# Editing a minibinder against Venom allergen 3-like

The target is Venom allergen 3-like, from Myrmicinae ants.

Target sequence: MPDLTWDNELEEIAQRWVIQCNFGHDQCRDVGRFAVGQNAAIGYSSGENRFTVESFIQSWYDEVALFDRNQVSRYQFDPNTGHYTQVVWADTTTIGCGLINYNSYGWNTKYLVCNYGPSGNWIGQKIYEIKY

Starting binder: QSSSIEELFKNFLSQLPSSDDDDDDEDAIEALESFFKALKDNKKPSKEVLDDLASKFNPGTVITFVDKDGSGSLKIIRYDDELLLII

The two are predicted to dock like this:
Amino acid sequence: MPDLTWDNELEEIAQRWVIQCNFGHDQCRDVGRFAVGQNAAIGYSSGENRFTVESFIQSWYDEVALFDRNQVSRYQFDPNTGHYTQVVWADTTTIGCGLINYNSYGWNTKYLVCNYGPSGNWIGQKIYEIKY
Amino acid sequence: QSSSIEELFKNFLSQLPSSDDDDDDEDAIEALESFFKALKDNKKPSKEVLDDLASKFNPGTVITFVDKDGSGSLKIIRYDDELLLII
């Protein structure tokens, strides 16, 4: 599992994006150092919002149950597992996230955006090393 | 490639069969269309839109929308009285 270092520049970009309350990928997230990958999650609740940062990250990781381990040596696009593969991408070394809580017309809302640098999910590249 | 919510919505609609006489599927598709339109127009869906969307899907339902170019996906996940979206 890769060790990620917290990246203040990526955090600042993620926070500026998330506070706009627009669910989607930031098209201007890349930095001069590298291209930036992004996972986002938004949770709506009619009552107490019980989503946590940990639960959002877990929802990205839980795609591992659908992941085809034959892809590890050569990544292929799979819409069911792309959030997981970014989370575990070995060449990604840094992460920065932004978070906001707000009410959306009566729904208690929590919105998390995490930026990863360098971006993962390059088709044909290795996801991580398997030791044998 | 990065995809906006609008692009994912357009791609989803373009992949649907034309209008279908199956009532349950049409109601669910209409609720999704209203939800995406609210996101496009106001970027903050109303309670009525969220209630309608939640009413059309059973708890535990996962719906995945995909960018045809392989750059990303949108998932809608219904919990008990909560909705989770990831992209």

Every structure and binding outcome here is a computed prediction, and none has been checked by experiment.

## Design 1: K47E, E82D, L85Y

Problem: How does the starting binder fare with K47E in helix 3, plus E82D and L85Y in strand 3?

Solution: It is predicted to bind more weakly, so the start remains the running best. Originally, K47 lies against target Y105 and W107, E82 against target S45 and F51, and L85 among target F23, I42 and Y44. The variant cannot be placed reliably, which leaves it unclear whether the charge reversal, the shorter acid or the larger ring is responsible.

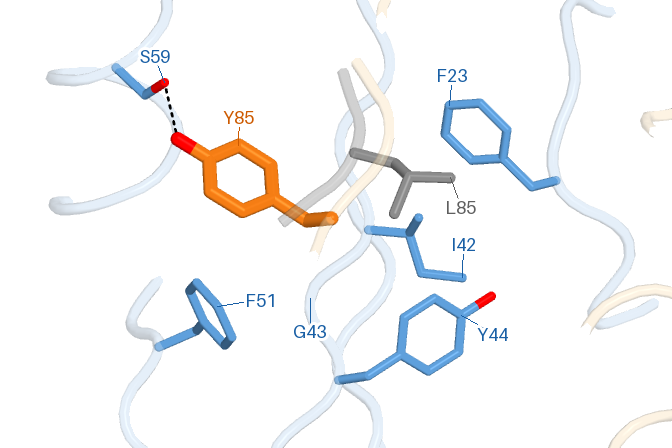
L85Y near target F23, I42 and Y44, with the old side chain gray, the new one orange and target residues blue. These views use one predicted model apiece and draw its polar contacts as dashes; the text goes by what most predictions agree on, which may be fewer bonds.

## Design 2: L50F, E82D

Problem: What happens when E82D is paired with L50F in helix 3?

Solution: Computed binding goes down, and the docking is uncertain. L50 normally nestles against target Y44 and W107, where a rigid ring may fit poorly. E82 hydrogen-bonds to the backbone of target R50, which the shorter aspartate might not reach.

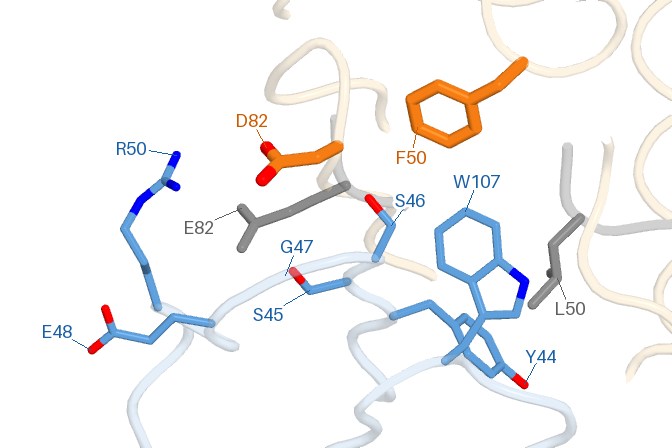
E82D and L50F beside target Y44, S45, R50 and W107.

## Design 3: L83R, L85I

Problem: What do L83R and L85I do in strand 3?

Solution: They are predicted to be tolerated, without displacing the running best. The two leucines pair their backbones with target Y44 and I42, respectively. In the variant the binder shifts and those bonds disappear: R83 meets target S45, R50 and F51, while I85 meets target F51 and F56. New backbone bonds between binder E82 and target S46 may compensate.

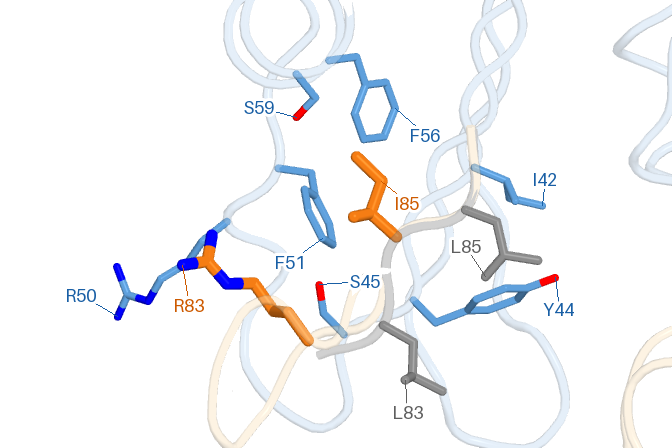
L85I and L83R with target I42, Y44, R50, F51 and F56.

## Design 4: S3H, K75Y, D81F

Problem: How do the loop edits S3H and D81F fare alongside K75Y in strand 2?

Solution: The calculation disfavors them and finds no dependable binding geometry. S3 has no lasting target contact, and D81 only grazes the target around S46. K75, however, forms a salt bridge with target E63 and a hydrogen bond to the backbone of target N80. Tyrosine cannot supply that positive charge, one plausible cost among the three edits.

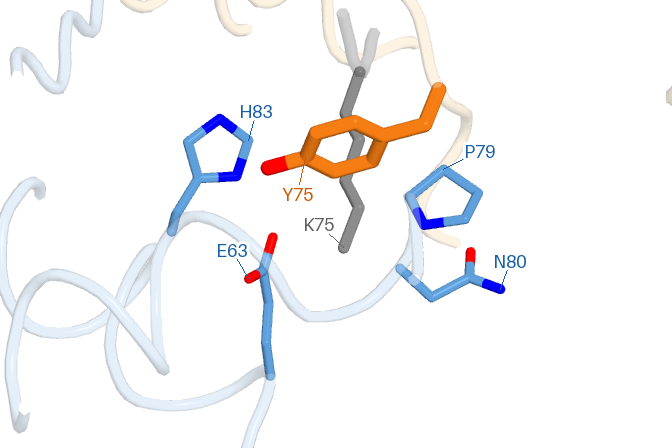
K75Y near target E63 and N80, with the variant laid onto the earlier design's pose.

## Design 5: K43R, L83F

Problem: What follows from K43R in a loop and L83F in strand 3?

Solution: Computed binding is about level, and the running best stands. R43 rests on target N22 as lysine does. F83 keeps the backbone pairing and packing with target Y44 and also reaches target W107. There appears to be room for a ring here, though no evident reward.

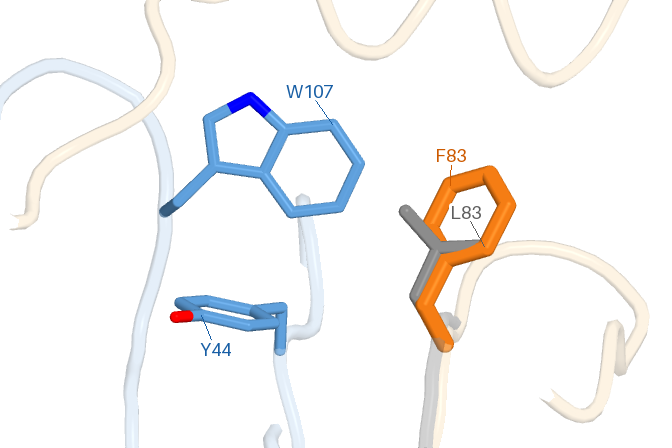
L83F beside target Y44 and W107.

## Design 6: T64I, I86M

Problem: What is the effect of T64I in strand 1 with I86M in strand 3?

Solution: This design is predicted to bind far more tightly and becomes the running best. I86 touches target A41, W60 and H83, while M86 trades A41 for S59. Methionine's longer, flexible chain may settle better against these helical residues. Position 64 only brushes target P79 and N80 either way. Elsewhere, binder F35 and P45 gain contact with target Y44, and binder A54 with target W107, although E82 loses its bond to target R50. Neither edit is tested alone, so they share the credit.

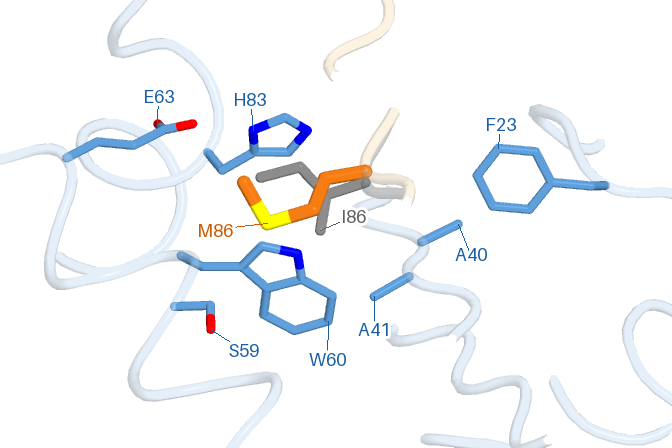
I86M among target A41, S59, W60 and H83.

## Design 7: L50R, L74V, I87S

Problem: How does the running best respond to L50R, L74V in strand 2 and I87S at the C-terminus?

Solution: Computed binding goes down sharply, with no trustworthy placement. All three original side chains make nonpolar contacts: L50 with target Y44 and W107, L74 with target F23, and I87 with target F23, G24 and H25. Adding a charge at the first and shrinking the others probably weakens both aromatic patches.

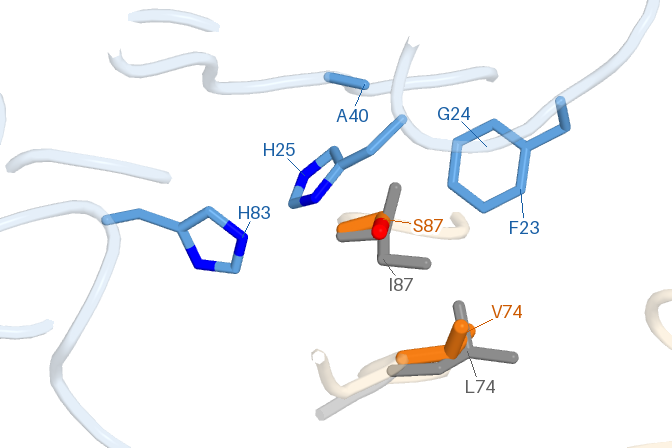
I87S and L74V around target F23, G24 and H25.

## Design 8: N42G, E82Q

Problem: What comes of the loop edit N42G together with E82Q?

Solution: The pair is predicted to bind much worse. N42 has no steady contact, and G42 merely skims target N22. Q82 retains glutamate's contacts with target S45 and F51 and adds packing and a hydrogen bond with target R50. Binder P45 loses target Y44, and binder D81 loses a bond to target S46. These mixed changes do not readily explain so large a drop, though glycine may loosen the loop.

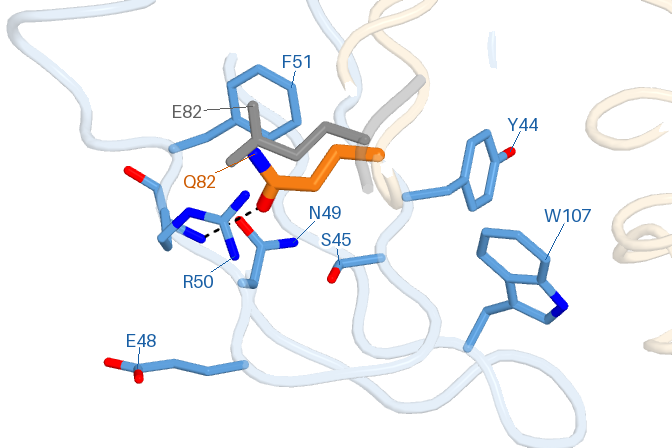
E82Q near target S45, R50 and F51.

## Design 9: P45I, S73W

Problem: How do P45I in a loop and S73W in strand 2 fare?

Solution: They are strongly disfavored by the calculation. W73 spreads over target F77, P79, G82 and H83 but gives up serine's hydrogen bond to the backbone of target P79. I45 makes a backbone bond to target S104 but loses proline's contact with target Y44, from which binder F35 also parts. The larger footprint at 73 apparently cannot offset these losses.

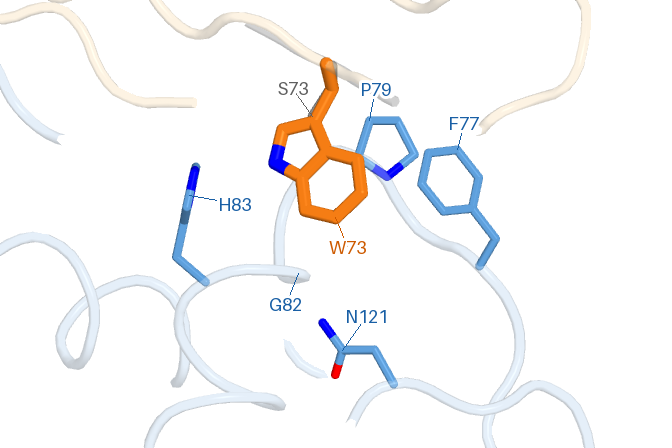
S73W beside target F77, P79, G82 and H83.

## Design 10: Y79Q, I87L

Problem: What happens with Y79Q in strand 2 and I87L at the chain's end?

Solution: The binder is predicted to bind more weakly. L87 preserves isoleucine's contacts, including backbone pairing with target A40. Y79 rests against target F51, whereas Q79 finds no steady partner. Losing that aromatic contact is the likelier cause, although a subtler misfit of leucine remains possible.

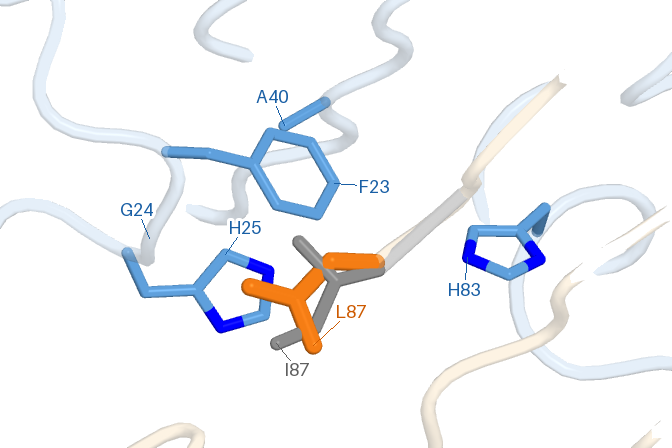
I87L with target F23, G24, H25, A40 and H83.

## Design 11: G72T, D81G

Problem: What do the two loop edits G72T and D81G do?

Solution: Computed binding goes up, making this the running best. G72 lightly touches target F77, and T72 also grazes target H25. G81 keeps aspartate's hydrogen bonds to target S46, since they come from the binder's backbone. Glycine may let the loop make them with less strain, but the contacts show no clear gain and either edit could be responsible.

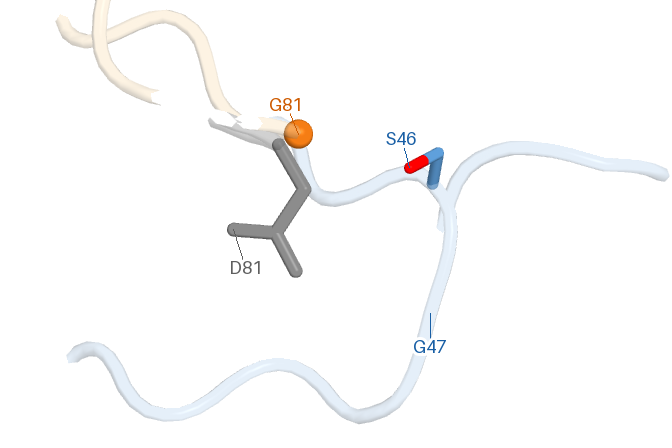
D81G next to target S46 and G47.

## Design 12: L50N, K75E

Problem: How does the binder fare with L50N and K75E?

Solution: These edits are predicted to be very damaging. N50 touches and hydrogen-bonds to target W107 but loses leucine's contact with target Y44, while binder D51 and A54 lose their contacts with that tryptophan. E75 replaces the salt bridge to target E63 with two neighboring negative charges. Repulsion and poorer nonpolar packing probably both contribute.

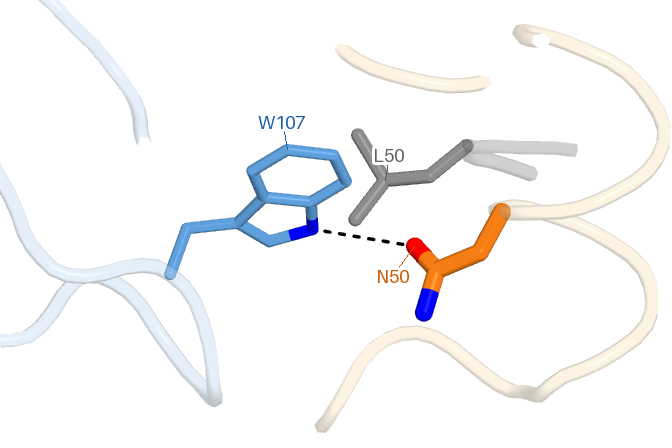
L50N beside target W107, with the old binder laid onto the new pose.

## Design 13: L50W, A54F, I87D

Problem: What follows from L50W and A54F in helix 3, combined with I87D?

Solution: The design is predicted to bind far worse, and its position on the target is unresolved. L50 and A54 both lie against target W107, so two large rings may crowd that site. Aspartate at 87 would also put a charge where isoleucine meets target F23.

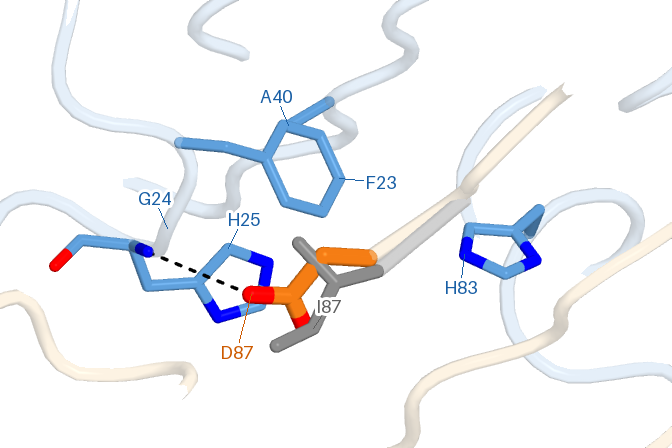
I87D near target F23, G24 and H25.

## Design 14: G70I, G81F

Problem: What is the effect of replacing two loop glycines, through G70I and G81F?

Solution: Computed binding falls steeply, and no convincing complex emerges. G70 sits at the fringe of target F77, while G81 bonds through its backbone to target S46. Bulky side chains may distort these loops. The result echoes design 4, which also places phenylalanine at 81.

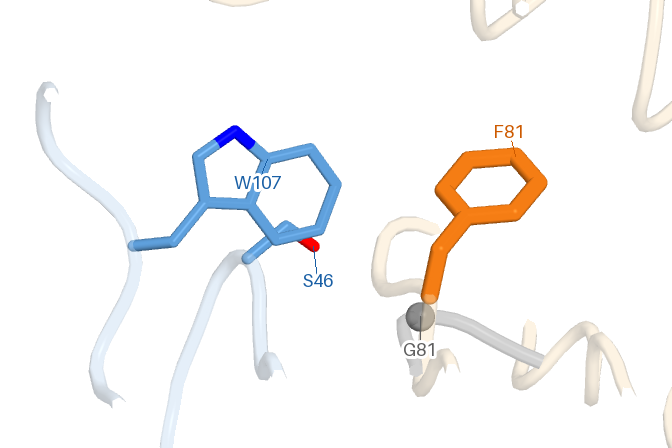
G81F with target S46 and W107.

## Design 15: S4E, E7D, S71N

Problem: What comes of S4E and E7D in helix 1, with S71N in a loop?

Solution: The trio is predicted to be advantageous and becomes the running best. S4 has no steady contact, but the longer E4 lies against target H25 and hydrogen-bonds to both its side chain and backbone. Position 7 still has no steady partner, and position 71 still only brushes target F77. E4 is thus the likeliest contributor, though it is not tested alone.

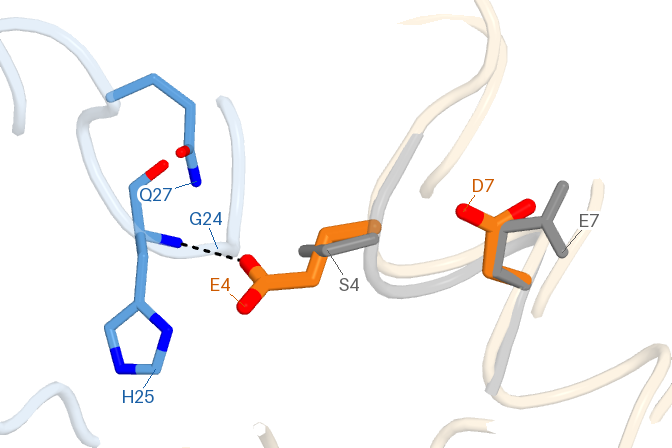
S4E and E7D near target G24, H25 and Q27.

## Design 16: D24F, D51E

Problem: How do D24F in helix 2 and D51E in helix 3 compare with the running best?

Solution: Predicted binding is essentially unchanged, and the edits are not kept. Position 24 has no steady contact in either form. D51 hydrogen-bonds to target W107, whereas E51 simply leans against it, and binder K47 loses target Y105 and G106. That hydrogen bond seems replaceable.

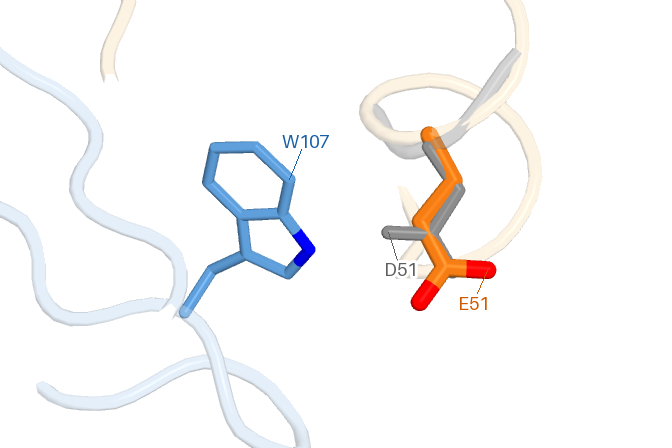
D51E beside target W107.

## Design 17: F9Y, K44A

Problem: What happens with F9Y in helix 1 and K44A in a loop?

Solution: The calculation disfavors the pair. K44 lies along target C21 and Y102, which alanine is too short to reach, so lysine's long chain probably provides useful packing. Neither residue at 9 holds a target contact, though an effect on the binder's own fold cannot be excluded.

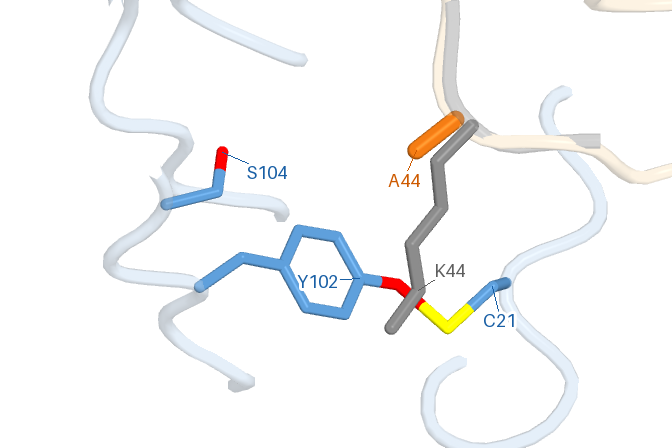
K44A near target C21, Y102 and S104.

## Design 18: P45W, E82M

Problem: How does the combination of P45W and E82M fare?

Solution: It is predicted to bind much more weakly. M82 keeps glutamate's contacts with target S45 and F51, and W45 keeps target Y44 while adding S104. However, binder K44 loses target Y102, and binder K47 loses target Y105 and G106. Replacing proline may reshape this loop, as in design 9, and the missing charge at 82 could also matter.

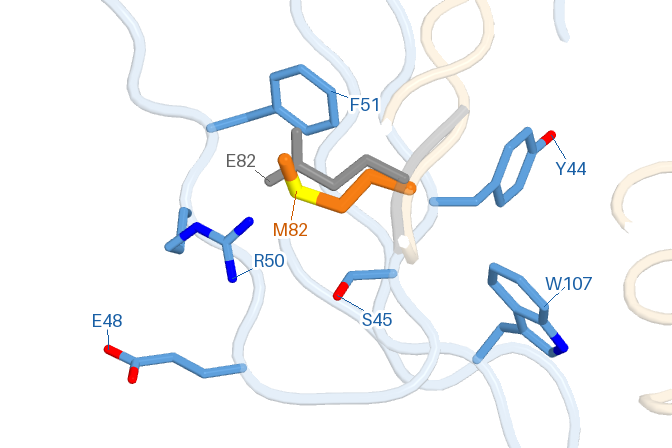
E82M among target S45, R50 and F51.

## Design 19: L74A, G81Y

Problem: What do L74A and G81Y do?

Solution: Computed binding goes down a long way, and the docking is unreliable. Alanine would remove much of the side chain that L74 lays against target F23. Tyrosine puts another ring at the loop position bonded to target S46. Both ideas fit earlier designs, but their effects cannot be separated.

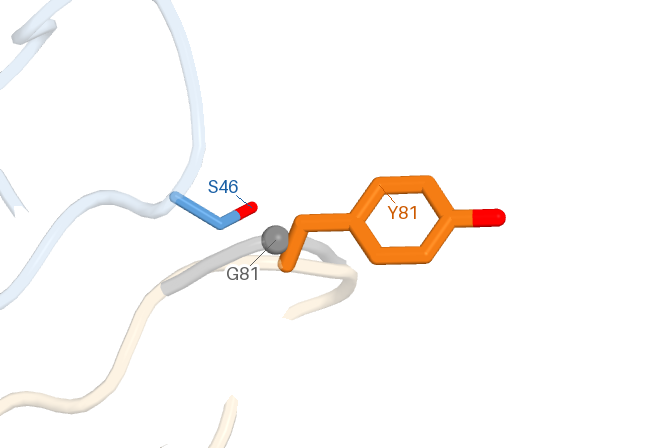
G81Y beside target S46.

## What this target wants from a binder

Design 15 is the overall best, with a confidently modelled interface, and is predicted to bind far better than the start. It carries S4E, E7D, T64I, S71N, G72T, D81G and I86M.

Final binder: QSSEIEDLFKNFLSQLPSSDDDDDDEDAIEALESFFKALKDNKKPSKEVLDDLASKFNPGTVIIFVDKDGNTSLKIIRYDGELLLMI

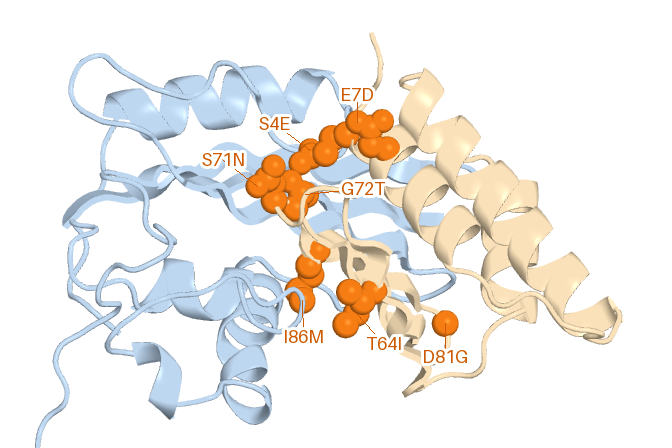
The whole final complex, with the target pale blue, the binder pale orange and side chains that differ from the start as orange spheres.

The predictions favor a binder strand that pairs its backbone with the target's: G81 with target S46, L83 with Y44, L85 with I42 and I87 with A40. Nonpolar side chains fill in around it, with binder L84 against target F51 and F56, M86 against target S59, W60 and H83, and L74, L85 and I87 around target F23. Position 83 is comparatively forgiving.

Beside that strand, the favored binder sets L50 and A54 against target W107, P45 against target Y44, K44 along target Y102 and Y79 against target F51. Its polar anchors are K75 opposite target E63, S73 at the backbone of target P79 and E4 at target H25.

Since every design combines edits, the cautions are inferences. The predictions argue against rings at binder position 81, aromatic or polar replacements for L50, smaller residues at 44 or 74, polar ones at 87, and replacing P45, K75 or E82. They favor side chains of suitable size and charge over those that simply touch more of the target.